Design review of a minibinder against a malvid UBX domain-containing protein

The binder covered a strand surface of the target, where exposed aromatic and aliphatic side chains lay beside several arginines, together with the adjoining loops. The target was a UBX domain-containing protein from malvids, possibly just one domain of it, and the binder was an 85-residue helical miniprotein. All structures and outcomes here reflect how a computational model saw the interface, and none was measured in a laboratory.

Target sequence: MHPGKQLSKSRQNSSTQGKDTRILIRFPSGVRREQSFSSTDKILSIYRYVDSLGLPEIGNYQLISSFPKRAYSVDQMGMTLKDAGIYPTAFLFVELL

Starting binder sequence: QNEDEDEDRLARNLADQLKAALVELRRARQEGISPEEIEDFADFFEEVEEFIDDNPGFSPYQRQIIRALLEQARELLEELEEAAQ

In silico complex, binder last:
């Protein structure tokens, strides 16, 4: 069993200096997570964050944005958040493959 | 002060995202909308609403602006869903 990070009932995510982008992620279970990034970080950084959560029901997946609807697949992991247009805030969804 | 500027920038960005969604919904009124698109819009609006409800840093004024846009967007989405039946 992977130990998950357990948050209190209050939801929070702190912005640190130098991290100007807030990414909100909804998982298929309905669980939500928020993490701050720099707009110069790469899409790979978001995938690493999601992987670090240790969620056992997630195997192969991709991150999806809305409007325009976009899949950020493995070919796009080197794209910066700024170039991807997901700055300063984006709502991403985990789609199981 | 940085927190105030961050929240103001955030509120403007959320408003812009909702305005972009309204533009897309208005196009869908003329071109049609799929059930998948309806679900995508509904999911997006739910995430925006949850975010503003759970973020205590937004002022009442900022929340009112975002909620007014959400209300407009949801009304239009409901109209499109009914017309698609």
């Amino acid at each position: 069993m992977h130990p998950g990070k357990q948050l209190s009932k209050s939801r929070q995510n702190s912005s640190t200096q130098g991290k100007d982008t807030r990414i909100l992620i909804r998982f298929p279970s309905g669980v939500r997570r928020e993490q701050s990034f720099s707009s110069t970080d790469k899409i790979l950084s978001i995938y690493r964050y999601v992987d670090s959560l240790g969620l056992p029901e997630i195997g192969n997946y991709q991150l999806i944005s809305s409007f325009p609807k976009r899949a950020y697949s493995v070919d796009q992991m080197g794209m910066t958040l700024k170039d991807a247009g997901i700055y300063p805030t984006a709502f991403l969804f985990v789609e199981l493959l | 002060q940085n927190e105030d500027e961050d929240e103001d920038r955030l509120a403007r960005n959320l408003a812009d995202q909702l305005k972009a969604a309204l533009v897309e919904l208005r196009r869908a009124r003329q071109e049609g909308i799929s059930p998948e698109e309806i679900e995508d819009f509904a999911d997006f609006f739910e995430e925006v609403e949850e975010f503003i409800d759970d973020n205590p840093g937004f002022s009442p004024y900022q929340r009112q602006i975002i909620r007014a846009l959400l209300e407009q967007a949801r009304e239009l989405l409901e109209e499109l869903e009914e017309a698609a039946q």

The target's strands presented Leu24, Phe91 and Phe93, along with Thr89 and the basic Arg22, Arg26 and Arg32. One loop supplied Ser66, Phe67 and Lys69, and another Tyr87 and Pro88. The binder's first helix ran past Tyr87 to Phe91, while its second crossed the aromatic rings and the arginines. Each candidate was made from, and compared with, the best design so far, called the template.

1. Gln17→Lys altered a first-helix residue that hydrogen-bonded to the backbone of target Thr89. Predicted binding was essentially unchanged, and the template stayed. Lysine kept the hydrogen bond and also lay against Thr89 and Phe91, suggesting that another long side chain with a donor at its tip could do the same job.

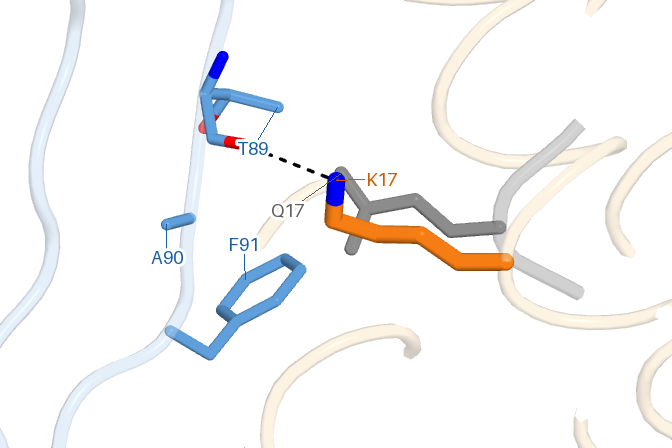
Gln17→Lys near target Thr89, Ala90 and Phe91, with the old side chain in gray, the new one in orange and target residues in blue. Dashes in these pictures mark polar contacts in a single prediction; only those that persist from model to model count as bonds in the text.

2. Val48→Ala shortened a second-helix side chain that rested on target Phe91. The mutation reduced predicted binding and was dropped. Alanine still reached the ring, but with two fewer methyl groups it probably covered that hydrophobic surface less well.

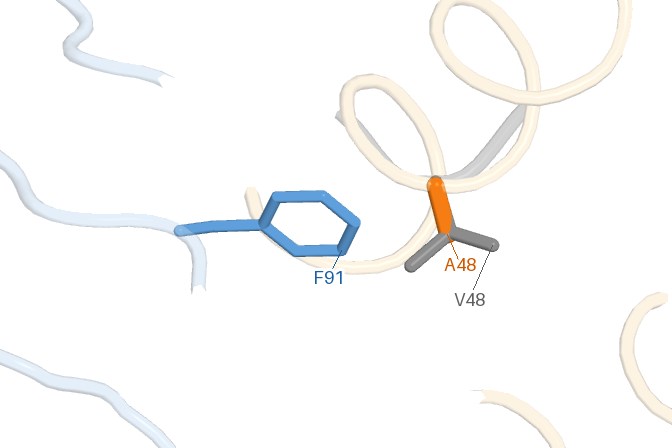
Val48→Ala beside target Phe91.

3. Glu50→Asp trimmed a second-helix acid that lay against target Arg32. Predicted binding was reduced, so the template stood. Asp50 formed a salt bridge with Arg32, and binder Glu24 and Phe51 gained contacts with target Phe67 and Thr89, respectively. However, binder Glu36 lost its bridge to target Lys69 and came close to the like-charged target Glu95. Those distant changes may have outweighed the local gain.

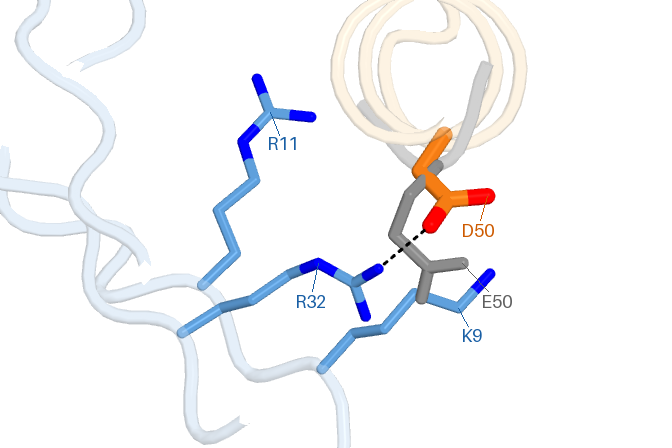
Glu50→Asp with target Lys9, Arg11 and Arg32.

4. Glu50→Gln removed the charge from the same neighbor of target Arg32 while preserving its length. This left predicted binding about level, and the candidate was not adopted. Glutamine leaned on Arg32 as glutamate had, which implied that a negative charge here contributed little.

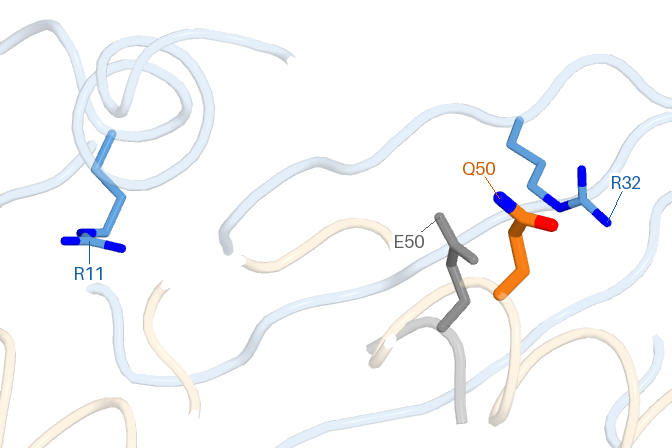
Glu50→Gln with target Arg11 and Arg32.

5. Glu47→Met replaced a second-helix residue that formed salt bridges with target Arg26 and Arg32 and also touched Phe91 and Phe93. Predicted binding fell, and glutamate was retained. Methionine contacted Leu24 and Phe91 but neither arginine. Glutamate had probably suited this boundary because its methylene groups could lie on the rings while its carboxylate paired with the arginines, and methionine offered only the nonpolar part.

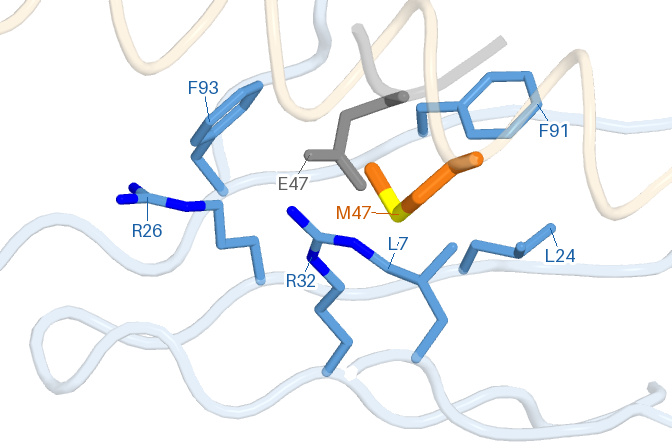
Glu47→Met among target Leu24, Arg26, Arg32, Phe91 and Phe93.

6. Glu47→Lys reversed the charge of that same partner of target Arg26, Arg32, Phe91 and Phe93. Predicted binding was sharply reduced, and the mutation was discarded. The binder took up a different pose, in which Lys47 formed a salt bridge with target Glu34. Repulsion from the arginines likely disfavored the original placement, consistent with charge reversal costing more than the neutral methionine had.

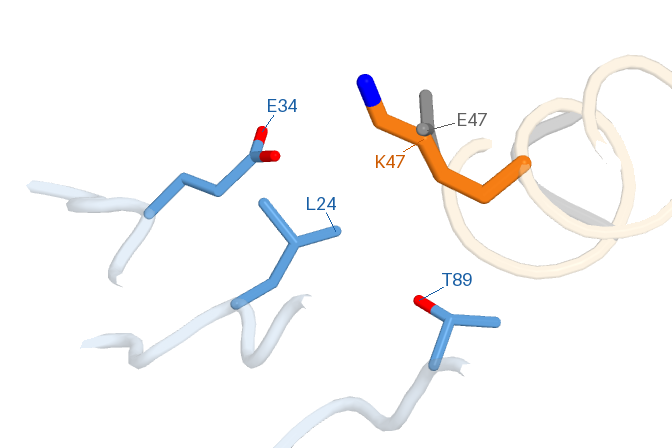
Glu47→Lys in superimposed designs, with target Leu24, Glu34 and Thr89.

7. Leu14→Tyr put an aromatic ring in place of a first-helix side chain that touched target Phe91. A large reduction in predicted binding followed, leaving the template as it was. Tyrosine reached both Leu24 and Phe91, but the binder shifted. Its Glu50 and Asp54 gained salt bridges to target Arg26 and Arg32, respectively, while the Asn13 contact with Pro88, the Gln17 hydrogen bond and the Glu46 bridge to Arg26 were lost. The ring was probably too bulky for the space leucine had filled.

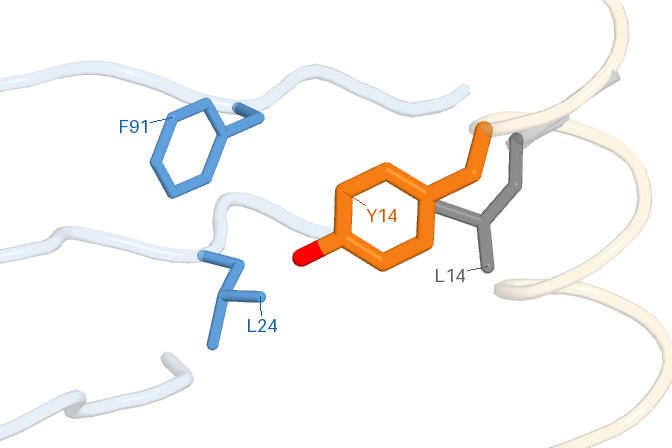
Leu14→Tyr in superimposed designs, with target Leu24 and Phe91.

8. Asn13→Thr changed the first-helix residue that sat against target Pro88. Predicted binding dropped steeply, and asparagine stayed. Threonine touched Thr89 instead of Pro88. A side chain branched so close to the backbone may have fitted this loop poorly, although the small change in contacts did not fully explain so large a loss.

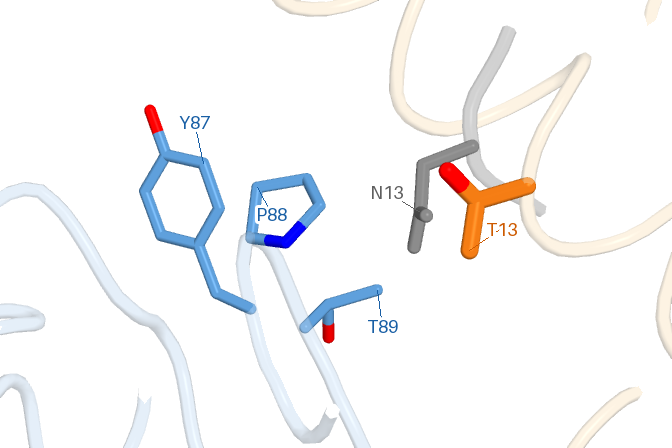
Asn13→Thr beside target Tyr87, Pro88 and Thr89.

9. Glu46→Leu placed a hydrophobic residue on the second helix where the acid had formed salt bridges with target Arg26 and Arg32. The candidate showed reduced predicted binding and was set aside. Leucine only grazed Arg26, and it presumably had little to offer such a positively charged patch.

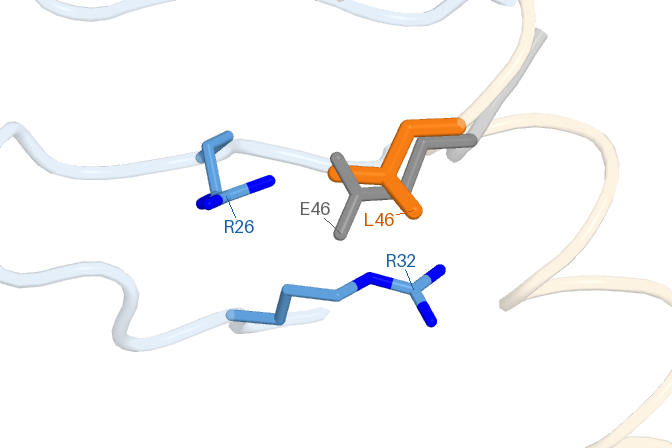
Glu46→Leu opposite target Arg26 and Arg32.

10. Glu46→Asp shortened the same salt-bridge partner of target Arg26 and Arg32 but kept it acidic. Predicted binding hardly moved, and the template was retained. Aspartate made only marginal contact with either arginine. Taken with the leucine result, this suggested that a nearby negative charge mattered more than direct pairing, since electrostatic attraction extends beyond contact distance.

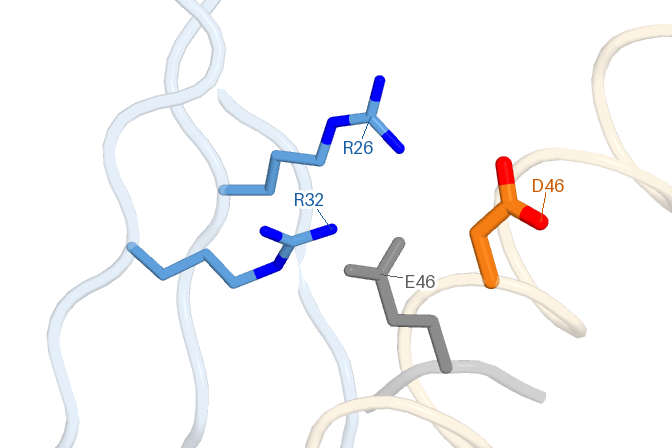
Glu46→Asp opposite target Arg26 and Arg32.

11. Asp40→Gly removed a second-helix side chain that lay against target Lys69 and formed a salt bridge with it. Predicted binding improved, and this candidate became the template. The backbone of Gly40 hydrogen-bonded to target Ser66. Losing the side chain may have let the helix settle closer to this loop, a fit apparently worth more than the ion pair.

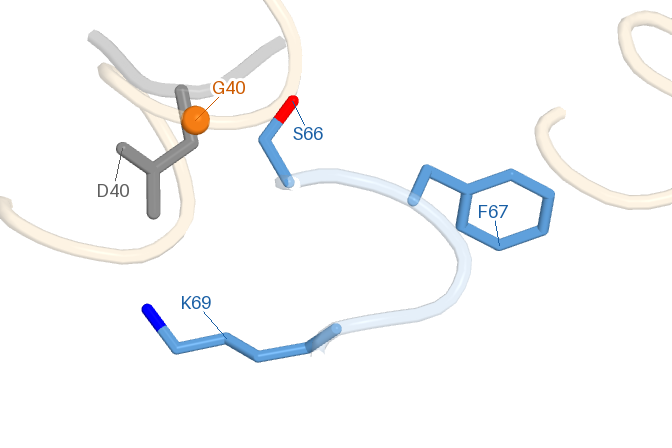
Asp40→Gly beside target Ser66, Phe67 and Lys69.

12. Glu46→Tyr, made on the template carrying Gly40, again replaced the acid paired with target Arg26 and Arg32. The result was reduced predicted binding, so Glu46 stayed. Tyrosine lay along Arg32 and hydrogen-bonded to it but did not engage Arg26. As with leucine, the missing negative charge was the likely cause.

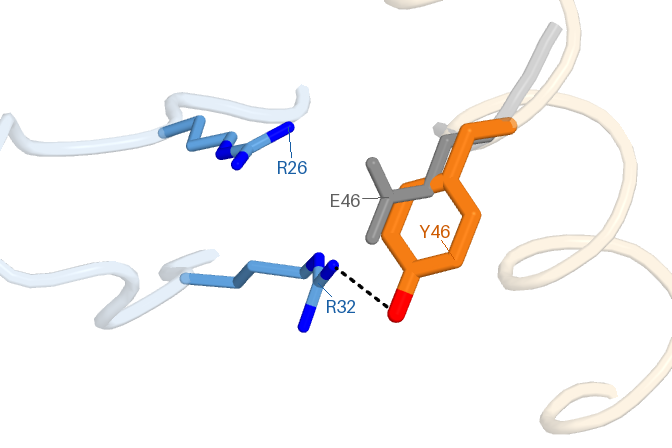
Glu46→Tyr opposite target Arg26 and Arg32.

13. Glu3→Ser and Phe51→Lys were made together. Glu3, early in the first helix, only brushed target Lys9, whereas Phe51, on the second, lay against target Arg22, Leu24, Thr89 and Phe91. Predicted binding was greatly reduced, and neither mutation was kept. The model could not place the binder reliably. Exchanging a well-packed ring for a positive charge near Arg22 seemed the likelier cause, but the two mutations were not tested separately.

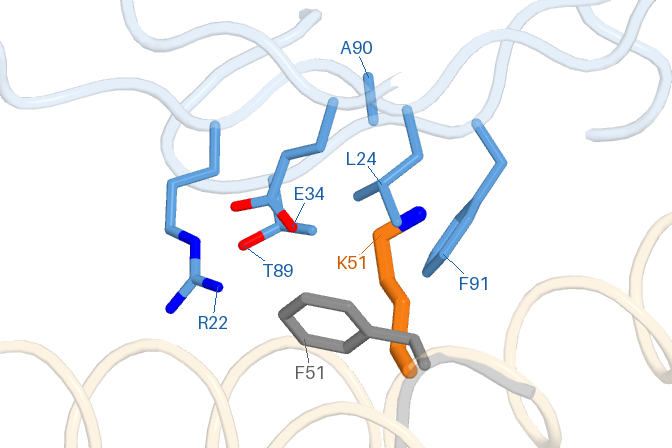
Phe51→Lys in superimposed designs, with target Arg22, Leu24, Thr89 and Phe91.

14. Asn13→Tyr enlarged the binder residue resting on target Pro88. Here predicted binding was heavily reduced, and the template stood. No dependable binding arrangement emerged, so there were no new contacts to interpret. With both a branched and a bulky replacement faring badly, the position seemed sensitive to side-chain shape.

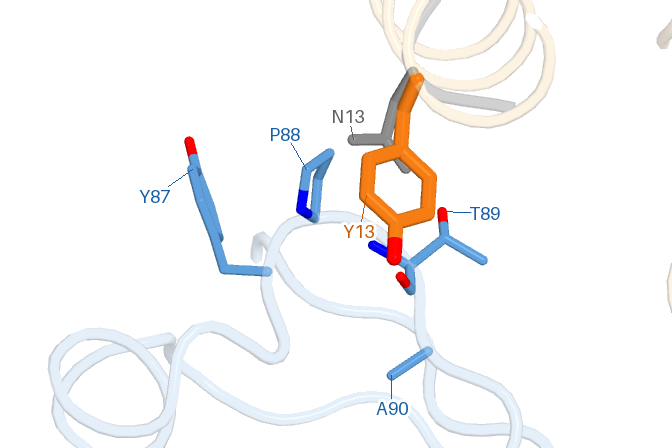
Asn13→Tyr in superimposed designs, with target Tyr87, Pro88, Thr89 and Ala90.

15. Glu50→Gly deleted the binder side chain that leaned on target Arg32. It improved predicted binding and joined Gly40 in the template. Gly50 had no consistent contact with the target, so the contacts did not explain the gain. With glutamine neutral and a salt-bridging aspartate unfavorable, Arg32 seemed to need no partner at this position.

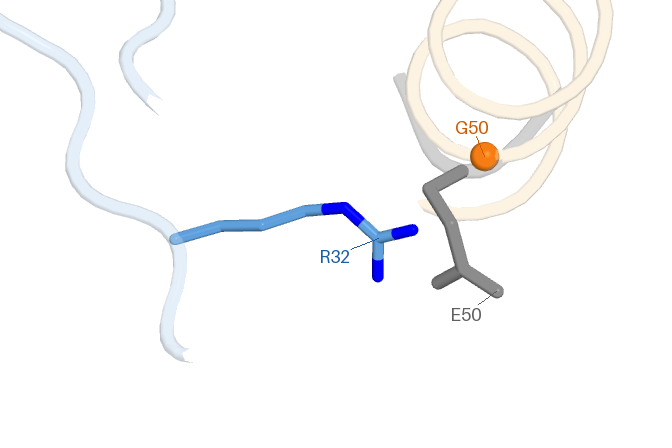
Glu50→Gly near target Arg32.

16. Gln17→Val and Glu24→Asp both changed the first helix. Gln17 had hydrogen-bonded to the backbone of target Thr89, and Glu24 had rested on target Phe67. The pair reduced predicted binding severely and was discarded. The binder's position became uncertain. Valine could not offer the side-chain hydrogen bond that glutamine and lysine had, and the shorter aspartate may have fallen short of Phe67, but the loss could not be assigned to either alone.

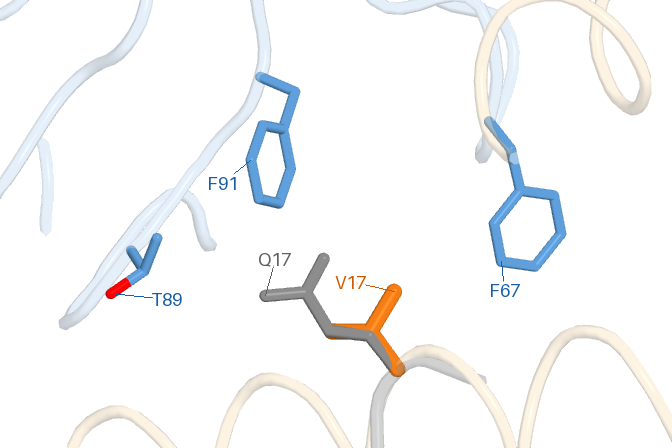
Gln17→Val in superimposed designs, with target Phe67, Thr89 and Phe91.

17. Asp43→Pro introduced a proline into the second helix, where aspartate touched target Phe93. Predicted binding was about the same, and Asp43 was kept. Proline also rested on Phe93. Although it usually disturbs a helix, its nonpolar ring may have suited the aromatic neighbor well enough to offset that cost.

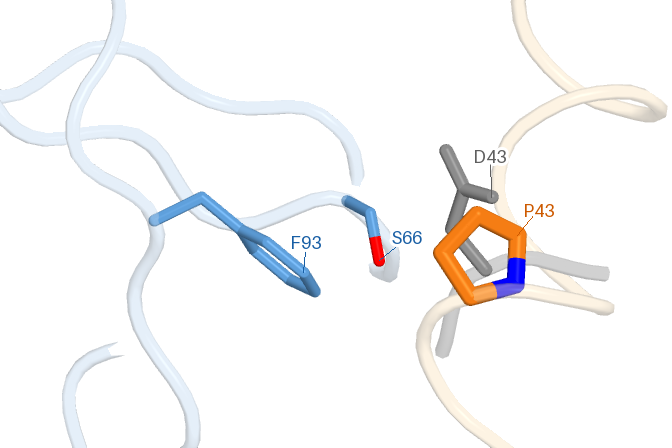
Asp43→Pro beside target Ser66 and Phe93.

18. Phe41→Ile and Phe44→Tyr changed residues about a turn apart on the second helix. Both had touched target Phe67, and Phe44 had also touched Phe91. Together they improved predicted binding and were carried forward. Ile41 stayed on Phe67, while Tyr44 spanned Ser66, Phe67, Phe91 and Phe93. Binder Leu10 gained contact with target Thr89, and binder Glu37 took over from Glu36 in pairing with target Lys69. The Gly40 hydrogen bond to Ser66 disappeared, as did the contact of binder Ala20 with Phe67. The smaller isoleucine may have given tyrosine room to settle across the rings, but neither mutation could be credited alone.

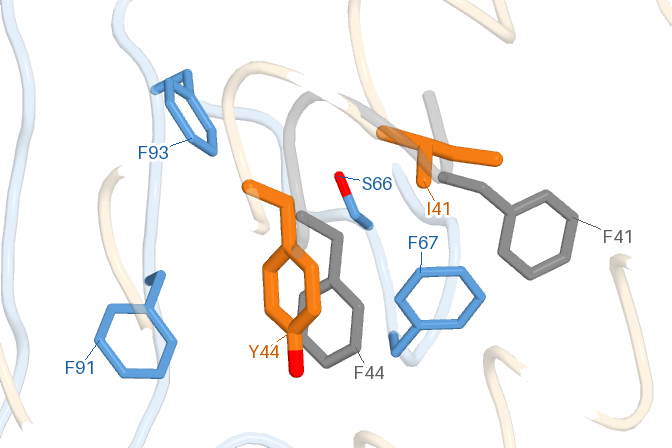
Phe41→Ile and Phe44→Tyr with target Ser66, Phe67, Phe91 and Phe93.

The best design overall was candidate 18, carrying Asp40→Gly, Phe41→Ile, Phe44→Tyr and Glu50→Gly, all on the second helix. Its predicted binding was greatly improved over the starting design, and its interface was modelled with confidence.

Final binder sequence: QNEDEDEDRLARNLADQLKAALVELRRARQEGISPEEIEGIADYFEEVEGFIDDNPGFSPYQRQIIRALLEQARELLEELEEAAQ

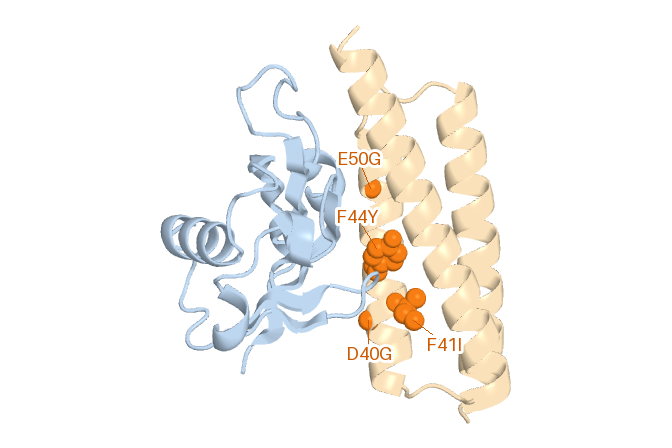
The whole final complex, with the target in pale blue, the binder in pale orange and the side chains that differ from the start as orange spheres.

The predictions favored a binder that covered the target's aromatic patch with well-fitted hydrophobic side chains. Binder Leu14, Tyr44, Val48 and Phe51 gathered around target Phe91, with Phe51 extending to Leu24 and Arg22, while Ile41 and Tyr44 covered Phe67. Size mattered in both directions, as alanine at 48 and tyrosine at 14 were each disfavored. Along target Pro88 and Thr89, the predictions favored asparagine at binder position 13 over threonine or tyrosine, and a long hydrogen-bond donor, glutamine or lysine, at 17.

Opposite target Arg26 and Arg32, they favored glutamate at binder position 47 and either acid at 46. Neutral replacements at those positions were best avoided, and a positive charge at 47 most of all. The paired mutations that put lysine at 51 or valine at 17 also warranted caution. Salt bridges elsewhere were no guarantee of better predicted binding: at positions 40 and 50, on the margins of the site, the predictions favored glycine over an acid.